Changing a nanobody against RNA 2',3'-cyclic phosphodiesterase

The surface covered by this nanobody lay near the N-terminus of a gammaproteobacterial RNA 2',3'-cyclic phosphodiesterase. It comprised a helix face of aromatic and small polar side chains, and a neighbouring stretch bearing positive charges. All structures and shifts in binding described here were computed, not measured.

Target sequence: MSEERYFFALWPDETVRYRLSTLAHTSEPGEGRRHNAKDLHMTLVFLGQIAPSQKRCIEDVADGIRGAPIELSIDRTGYWSRPRIFWASPGETPPALSQLVVDLNNGLTGCGHEPEERSYKPHVTLYRKARRVVPQQLAEPIVWQVNEFVLASSANPGSSGTRYQVLRRWALG

Starting binder sequence: QVQLQESGGGLVQAGGSLRLSCAVSGITVSEAFFYWYRQAPGKQRELVAIIMSRRYIAYADSAKGRFTISRDNTKNTVYLQMDNLKPEDTAVYYCNAESDDGEYWGQGTQVTVSS

Backbone model:
């Protein structure tokens, strides 16, 4: 039984994708499964499995979002030992990004989605099942101009070879 | 289905040159990202070069200025031109491809640089 999982995300353009993938390949944490370059993304809100009727509701919420464009400066890497992921992130969360996540979560409660209790921590997962790696500050930040957000899905989240699919895009600004 | 076959390795004197080839089948080289890695005895595998598009190529510090990665879409082949070789370049060299369907590795080709 295949069960799609849904999430809202920022999806890198070609240039940002190349730079993030190069960062992943040059970092080499010793162990772990590197995300495919074409799967690199920054999650906004994870939705999980949703019923077909809920999908229309969540898309209607996204239709109403009036967010500003976001400039991200991915300037560091890090490691979270509990999930064993190696990631890249901005040092400071842009206010427009925080507001987008808040607006999505607020609207999605009307679709039956319960927001995460933990504070939002923007990151791009580069490796899963990684060993501890010393966090680094990037000498040259990866600048990511964000003018849209997406709804994406995966067929088998958490399995080897998981592939994501961008389903819809919404403009910011 | 997807197969990567390296060739072009061998024994060469320090200061010499070799051209490695990675013949690709099952996908076209324009649809994937390609990497050269190497592994010396007793050491971890390390990145040498990256080619993701005509305009995006990157090299490890140890390779900059001496190695050139390229691809030939008509021959469906990725190359690593290695110039001014040093004994420290002695290793098994591996071709690696990253496509929508997954990641693939070749069997490797031995490069030995004598002093």
């Amino acid at each position: 039984m295949s069960e799609e999982r849904y999430f809202f995300a920022l999806w890198p353009d070609e240039t940002v994708r190349y730079r993030l993938s190069t960062l992943a390949h040059t970092s080499e944490p010793g162990e772990g499964r590197r995300h495919n370059a074409k799967d690199l993304h920054m999650t906004l809100v994870f939705l999980g499995q949703i019923a077909p009727s809920q999908k229309r509701c969540i898309e209607d919420v996204a239709d109403g979002i009036r967010g500003a464009p976001i400039e991200l400066s991915i300037d560091r890497t890090g490691y979270w030992s509990r999930p064993r992921i190696f990631w890249a992130s901005p040092g400071e969360t842009p206010p427009a990004l925080s507001q987008l996540v808040v607006d999505l979560n607020n609207g999605l409660t009307g679709c039956g989605h319960e927001p995460e209790e933990r504070s939002y921590k923007p990151h791009v997962t580069l490796y899963r099942k990684a060993r501890r790696v010393v966090p680094q500050q990037l000498a040259e930040p990866i600048v990511w101009q964000v003018n849209e957000f997406v709804l994406a899905s995966s067929a088998n989240p958490g399995s080897s070879g998981t592939r994501y699919q961008v389903l819809r895009r919404w403009a910011l600004g | 289905q997807v197969q990567l076959q390296e060739s072009g390795g061998g024994l060469v004197q320090a200061g010499g040159s070799l051209r490695l080839s990675c013949a690709v089948s099952g996908i076209t080289v324009s649809e994937a990202f390609f990497y050269w890695y190497r592994q010396a005895p007793g050491k971890q595998r390390e990145l040498v070069a990256i080619i993701m598009s005509r305009r995006y190529i990157a090299y490890a510090d140890s390779a900059k200025g001496r190695f050139t990665i390229s691809r030939d879409n008509t021959k469906n082949t990725v190359y690593l031109q290695m110039d001014n070789l040093k004994p420290e370049d002695t290793a098994v060299y591996y071709c690696n491809a990253e496509s929508d369907d997954g990641e693939y590795w070749g069997q490797g080709t031995q490069v030995t640089v004598s002093s």

Along the helix, binder M52 and Y56 in CDR2 rested on target Y18, while binder Y35 and Y37 hydrogen-bonded to target H25. In CDR3, binder D100 and E103 formed salt bridges with target K38 and R34, respectively. Each step made changes to the parent, meaning the best binder so far, and was judged against it.

Step 1 made R54K, S99D and E103D. The predicted hold on the target was looser. In the parent, E103 had paired with target R34, and a shorter aspartate might have struggled to reach it. The variant could not be placed reliably, however, so that remained a guess.

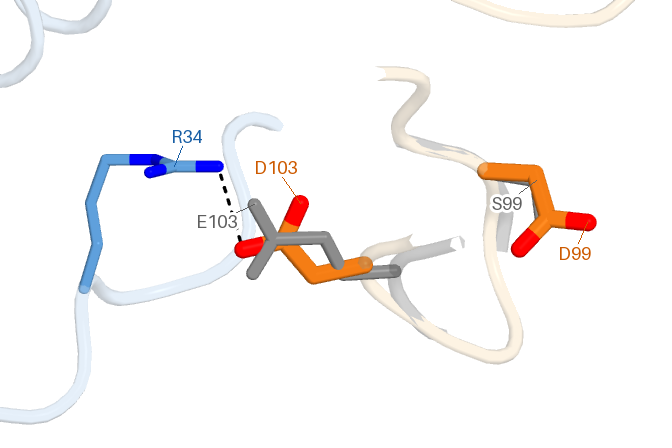
S99D and E103D near target R34, with old side chains gray, new ones orange and target residues blue. Dashes in these pictures mark polar contacts in a single prediction; only those that persist from model to model count as bonds in the text.

Step 2 combined A58D, S99D and D101Y, which I'd call a predicted loser for binding. Binder S99 had bonded to target N36 through its backbone, while the other positions had contributed little contact. With no dependable model of the complex, the cause stayed open.

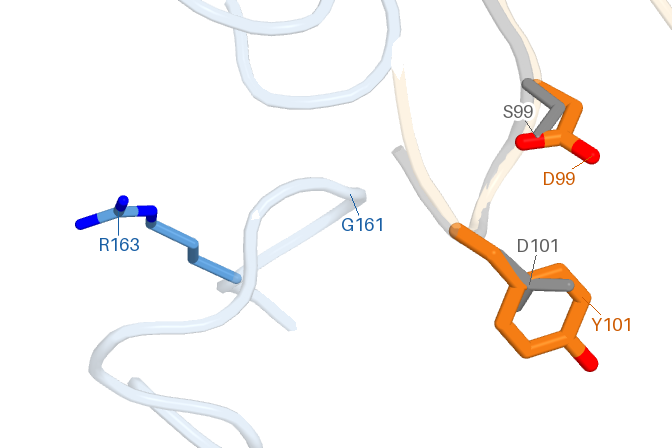
S99D and D101Y beside target G161 and R163.

Step 3 tried Y35N and S53F, and the computed call was worse. Binder Y35 had leaned on target H25 and hydrogen-bonded to it and to S21. Asparagine lacks that ring and reach, a possible cost, though the new arrangement was uncertain.

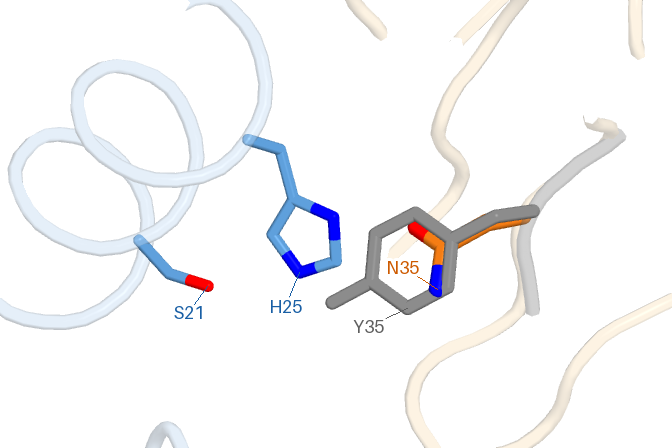
Y35N with target S21 and H25.

Under step 4's E31W, M52F and N96Y, interaction was predicted to be disfavoured. Binder M52 had fitted against target Y18 and S21, whereas the other positions had only grazed the target. The added aromatic bulk may have caused crowding, but no trustworthy placement confirmed it.

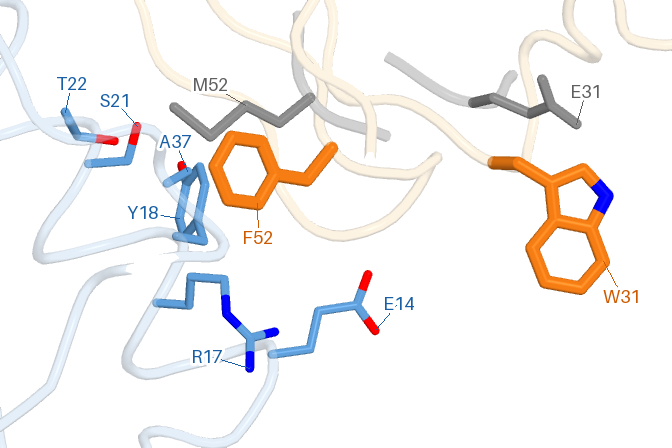
M52F and E31W among target residues including Y18, S21 and A37.

Introduced in step 5, Y35T, Y56V and E98H were a setback for predicted binding. They removed the rings lying on target H25 and Y18, along with a glutamate bonded to the backbone of target A37. Any of these losses could have mattered, and the replacement contacts were unresolved.

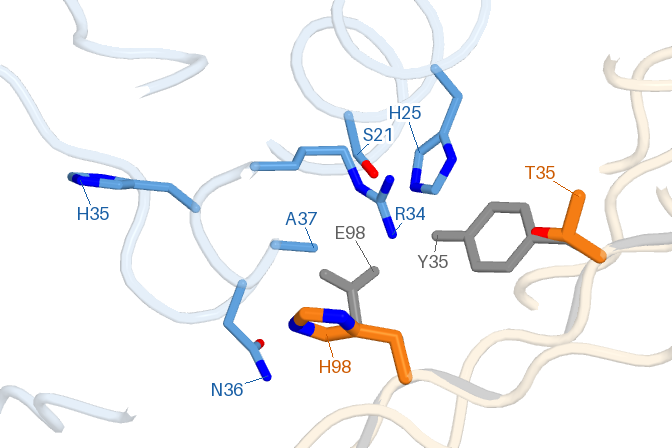
E98H and Y35T, laid onto the parent's pose, near target H25, N36 and A37.

Step 6 made M52V and Y56H. The modelled hold was about the same. Binder V52 kept target Y18 but exchanged S21 for E14, and binder H56 touched target T15 as well as Y18. This rearrangement brought no clear net gain, so the starting design remained the parent.

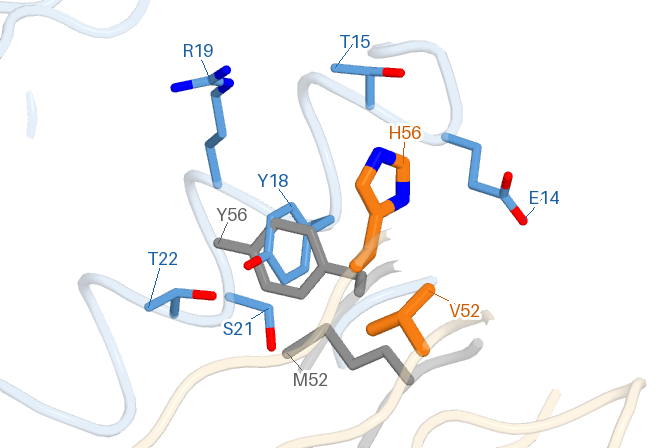
Y56H and M52V with target residues including E14, T15 and Y18.

Step 7 brought M52Q, S53V and E103Y, a loser for expected binding. Tyrosine could not reproduce binder E103's salt bridge to target R34, and glutamine put a polar amide where methionine had covered target Y18. Both were plausible costs, although the variant's position was unclear.

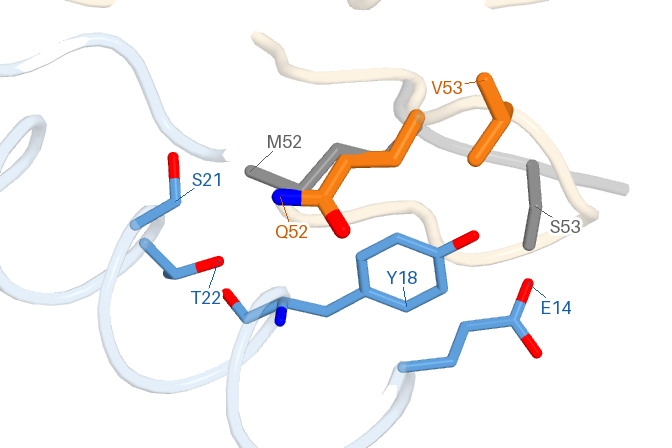
M52Q and S53V, laid onto the parent's pose, near target E14, Y18, S21 and T22.

Step 8 paired Y56H with S99H, and the computed call was far better. Binder H56 kept target Y18, reached E14 and T15, and hydrogen-bonded to T15, as its small polar ring allows. Binder H99 retained the backbone bond to target N36, and binder D100 gained contact with target T162. Neither change was tested alone, and Y56H had been neutral alongside M52V, so the credit belonged to the pair. Both were carried forward.

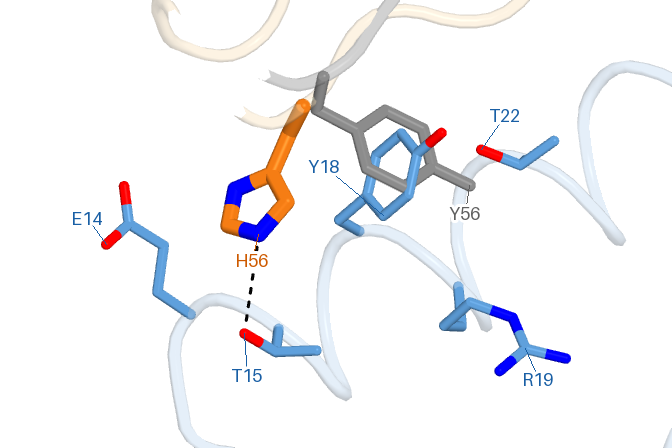
Y56H with target E14, T15, Y18, R19 and T22.

Under step 9's M52Y, interaction was predicted to be favoured. Like methionine, the tyrosine lay against target Y18 and S21, but it added hydrogen bonds to the side chains of target S21 and T22 and the backbone of Y18 and T22. Binder F33 shifted from target R17 to Y18, while binder Y35 lost its bond to target S21 and binder H56 left target E14. This change stood alone, suggesting that a hydroxyl-bearing ring suited the partly aromatic, partly polar patch. Y52 joined the parent.

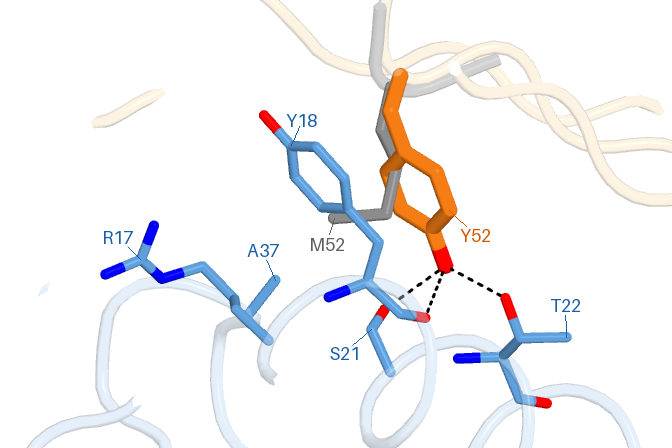
M52Y with target R17, Y18, S21, T22 and A37.

Introduced in step 10, E98D and D101S were a large setback for predicted binding. Binder E98 had hydrogen-bonded to target N36 and the backbone of A37. Aspartate keeps the charge but is one carbon shorter, so reach may have mattered, though no reliable complex emerged to separate the changes.

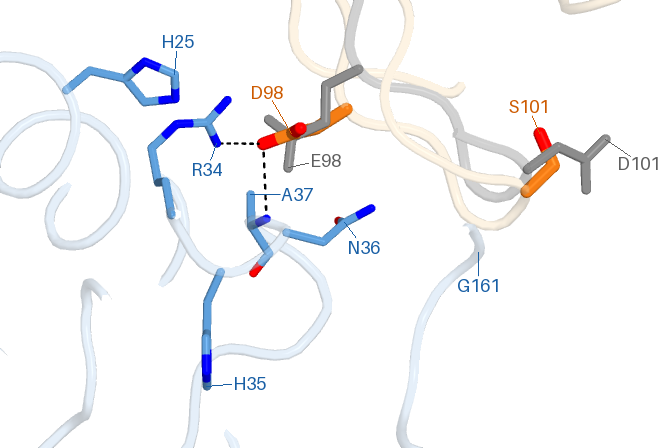
E98D and D101S near target residues including N36, A37 and G161.

Step 11 made H99N and G102A. The predicted hold was far looser. Both binder positions had only brushed the target, and the variant's placement was doubtful, so contacts did not explain the result. Glycine may have allowed a loop shape that alanine resisted.

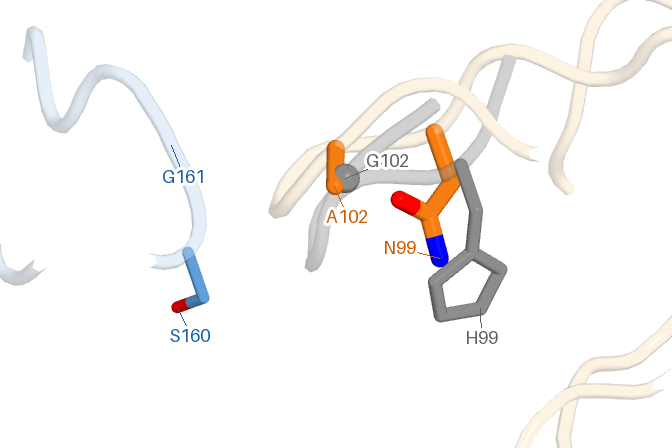
H99N and G102A beside target S160 and G161.

Step 12 combined S53T and A58H, which I'd call a predicted winner. Binder T53 met target Y18, where serine had made no lasting contact, and binder H58 settled against target T22, which alanine had scarcely reached. The larger side chains probably filled space along the helix, though their separate shares were unknown. Both were kept.

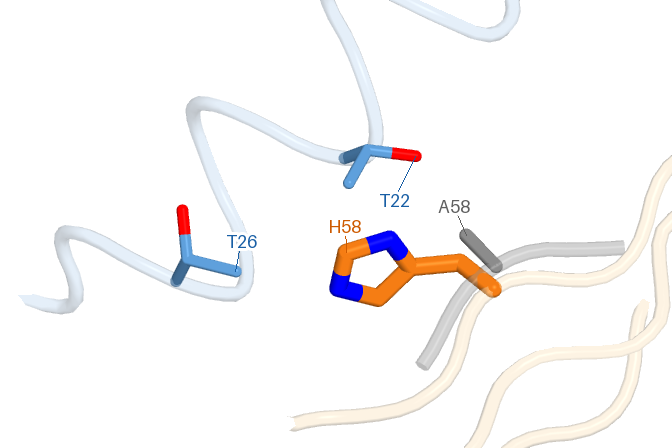
A58H with target T22 and T26.

Step 13 tried H56Y, H99D and D101Y, and the computed call was far worse. In the parent, H56 had rested on target Y18, and H99's backbone had bonded to target N36. The new contacts could not be trusted, but aspartate at binder position 99 had again appeared in a losing variant.

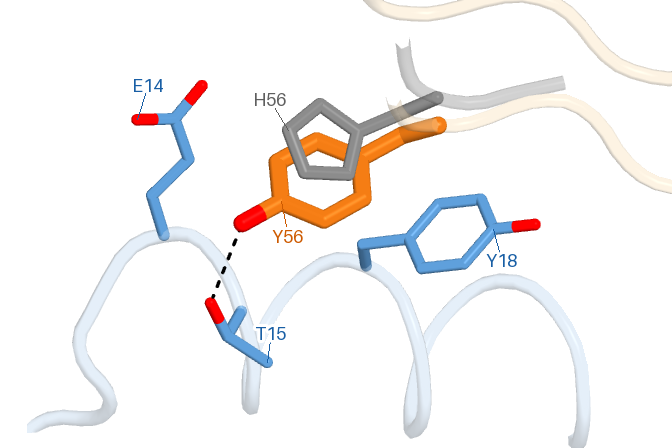
H56Y with target E14, T15 and Y18.

Under step 14's Y35S, H99T and D101Y, interaction was predicted to be favoured. Binder S35 gave up the hydrogen bond and most of the contact with target H25. Binder T99 preserved the backbone bond to target N36, and binder Y101 gained a backbone bond to target S160. All three entered the parent without individual credit. Evidently Y35 was dispensable here, and D101Y could be tolerated despite its presence in steps 2 and 13.

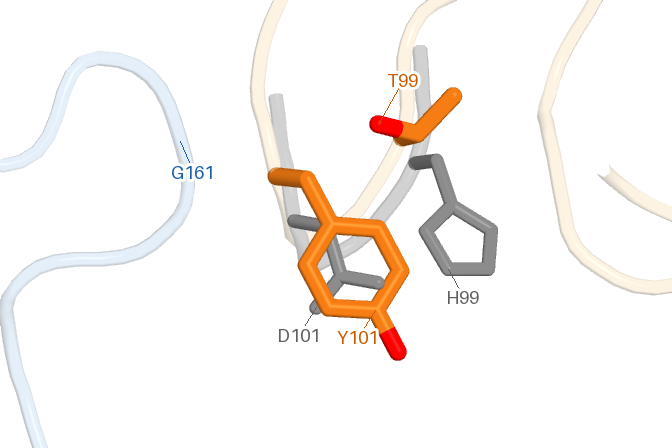
H99T and D101Y near target G161.

Introduced in step 15, S35Y, Y52M and T99D were a large setback for modelled binding. Binder Y35 recovered its bond to target H25, but M52 lacked tyrosine's hydrogen bonds to the helix. Binder F33 and T53 lost target Y18, and binder Y101 lost its bond to target S160. D99 kept the backbone bond to target N36. Losing Y52 offered the most visible explanation, although the aspartate remained a suspect.

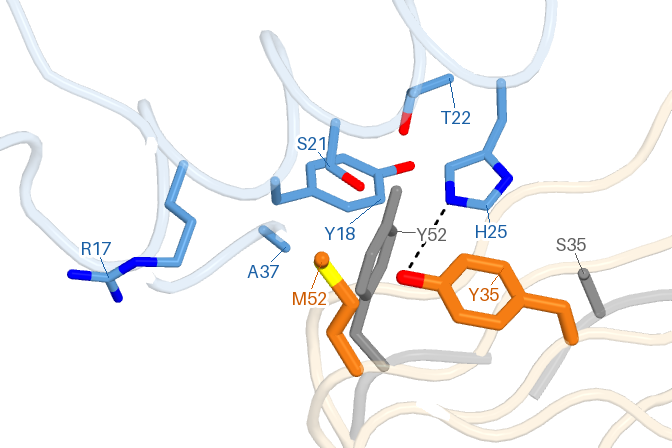
Y52M and S35Y with target residues including Y18, S21, T22 and H25.

Step 16 made Y52L and G102Y. The expected hold was far looser. Leucine's side chain could not replace Y52's hydrogen bonds to target S21 and T22, and a bulky ring in place of glycine might have disturbed CDR3. The model was too uncertain to distinguish these possibilities.

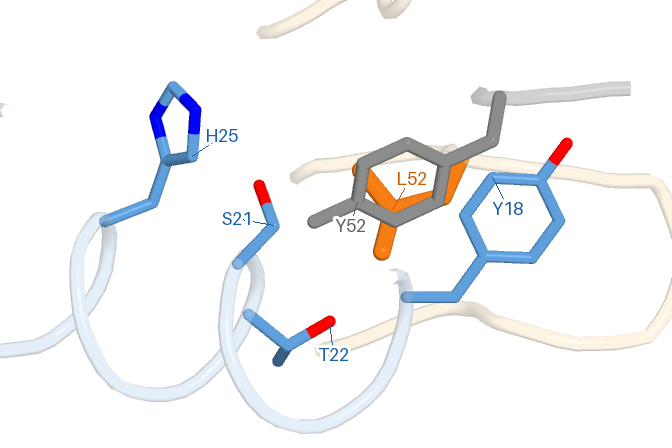
Y52L with target Y18, S21, T22 and H25.

Step 17 paired F33L with Y52G, which I'd call a heavy loser for predicted binding. Binder F33 had lain against target Y18 and A37, whereas leucine merely skimmed target S21 and H25. Binder G52 hardly reached target Y18, and binder T53 lost it. A new salt bridge from binder R54 to target E14 apparently could not compensate.

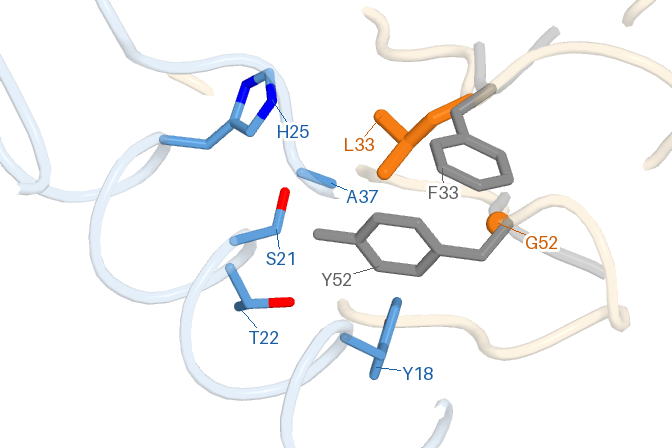
Y52G and F33L with target Y18, S21, T22, H25 and A37.

Under step 18's F33L, Y52P and G102L, interaction was predicted to be strongly disfavoured. The same rings were removed from around target Y18, and both adding proline and replacing glycine can restrict a backbone. No convincing bound arrangement was found, so these reasons stayed tentative.

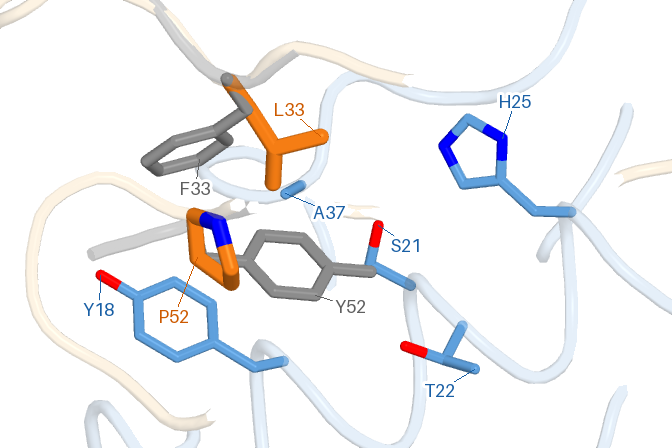
Y52P and F33L, laid onto the parent's pose, near target Y18, S21, T22, H25 and A37.

The best design came from step 14 and carried Y35S, M52Y, S53T, Y56H, A58H, S99T and D101Y. Its predicted binding was far better than the start's, and its interface was modelled with confidence.

Final binder sequence: QVQLQESGGGLVQAGGSLRLSCAVSGITVSEAFFSWYRQAPGKQRELVAIIYTRRHIHYADSAKGRFTISRDNTKNTVYLQMDNLKPEDTAVYYCNAETDYGEYWGQGTQVTVSS

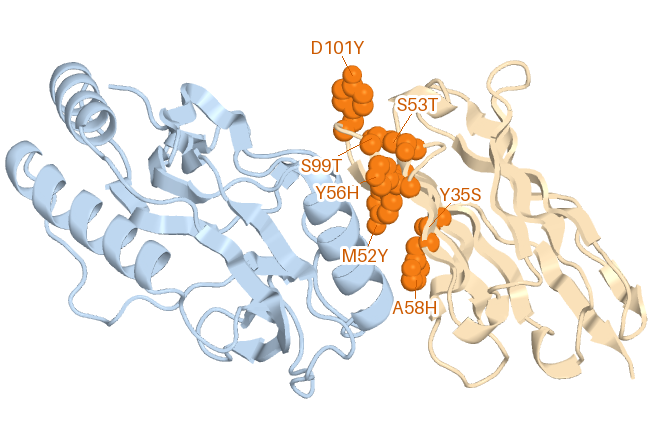
The whole final complex, with the target pale blue, the binder pale orange and side chains that differ from the start as orange spheres.

On the target helix, the predictions favoured close packing combined with hydrogen bonding. The clearest preference was tyrosine at binder position 52, covering target Y18 and S21 while bonding to the helix's hydroxyls and backbone. Around it, binder F33, T53 and H56 met target Y18, binder I50 and H58 met target T22, and binder Y37 and L47 met target H25. The threonine and histidines were supported only in combinations, and position 35 could be small.

In CDR3, the predictions favoured keeping the acids that faced the target's positive charges: long glutamates at binder 98 and 103 for target R34, and D100 for target K38. Binder positions 99 and 101 bonded through backbone atoms, with threonine and tyrosine in the best design. The predictions went against variants that replaced binder Y52, F33, E98, E103 or G102, or put aspartate at 99, although each of those warnings came from several changes made together.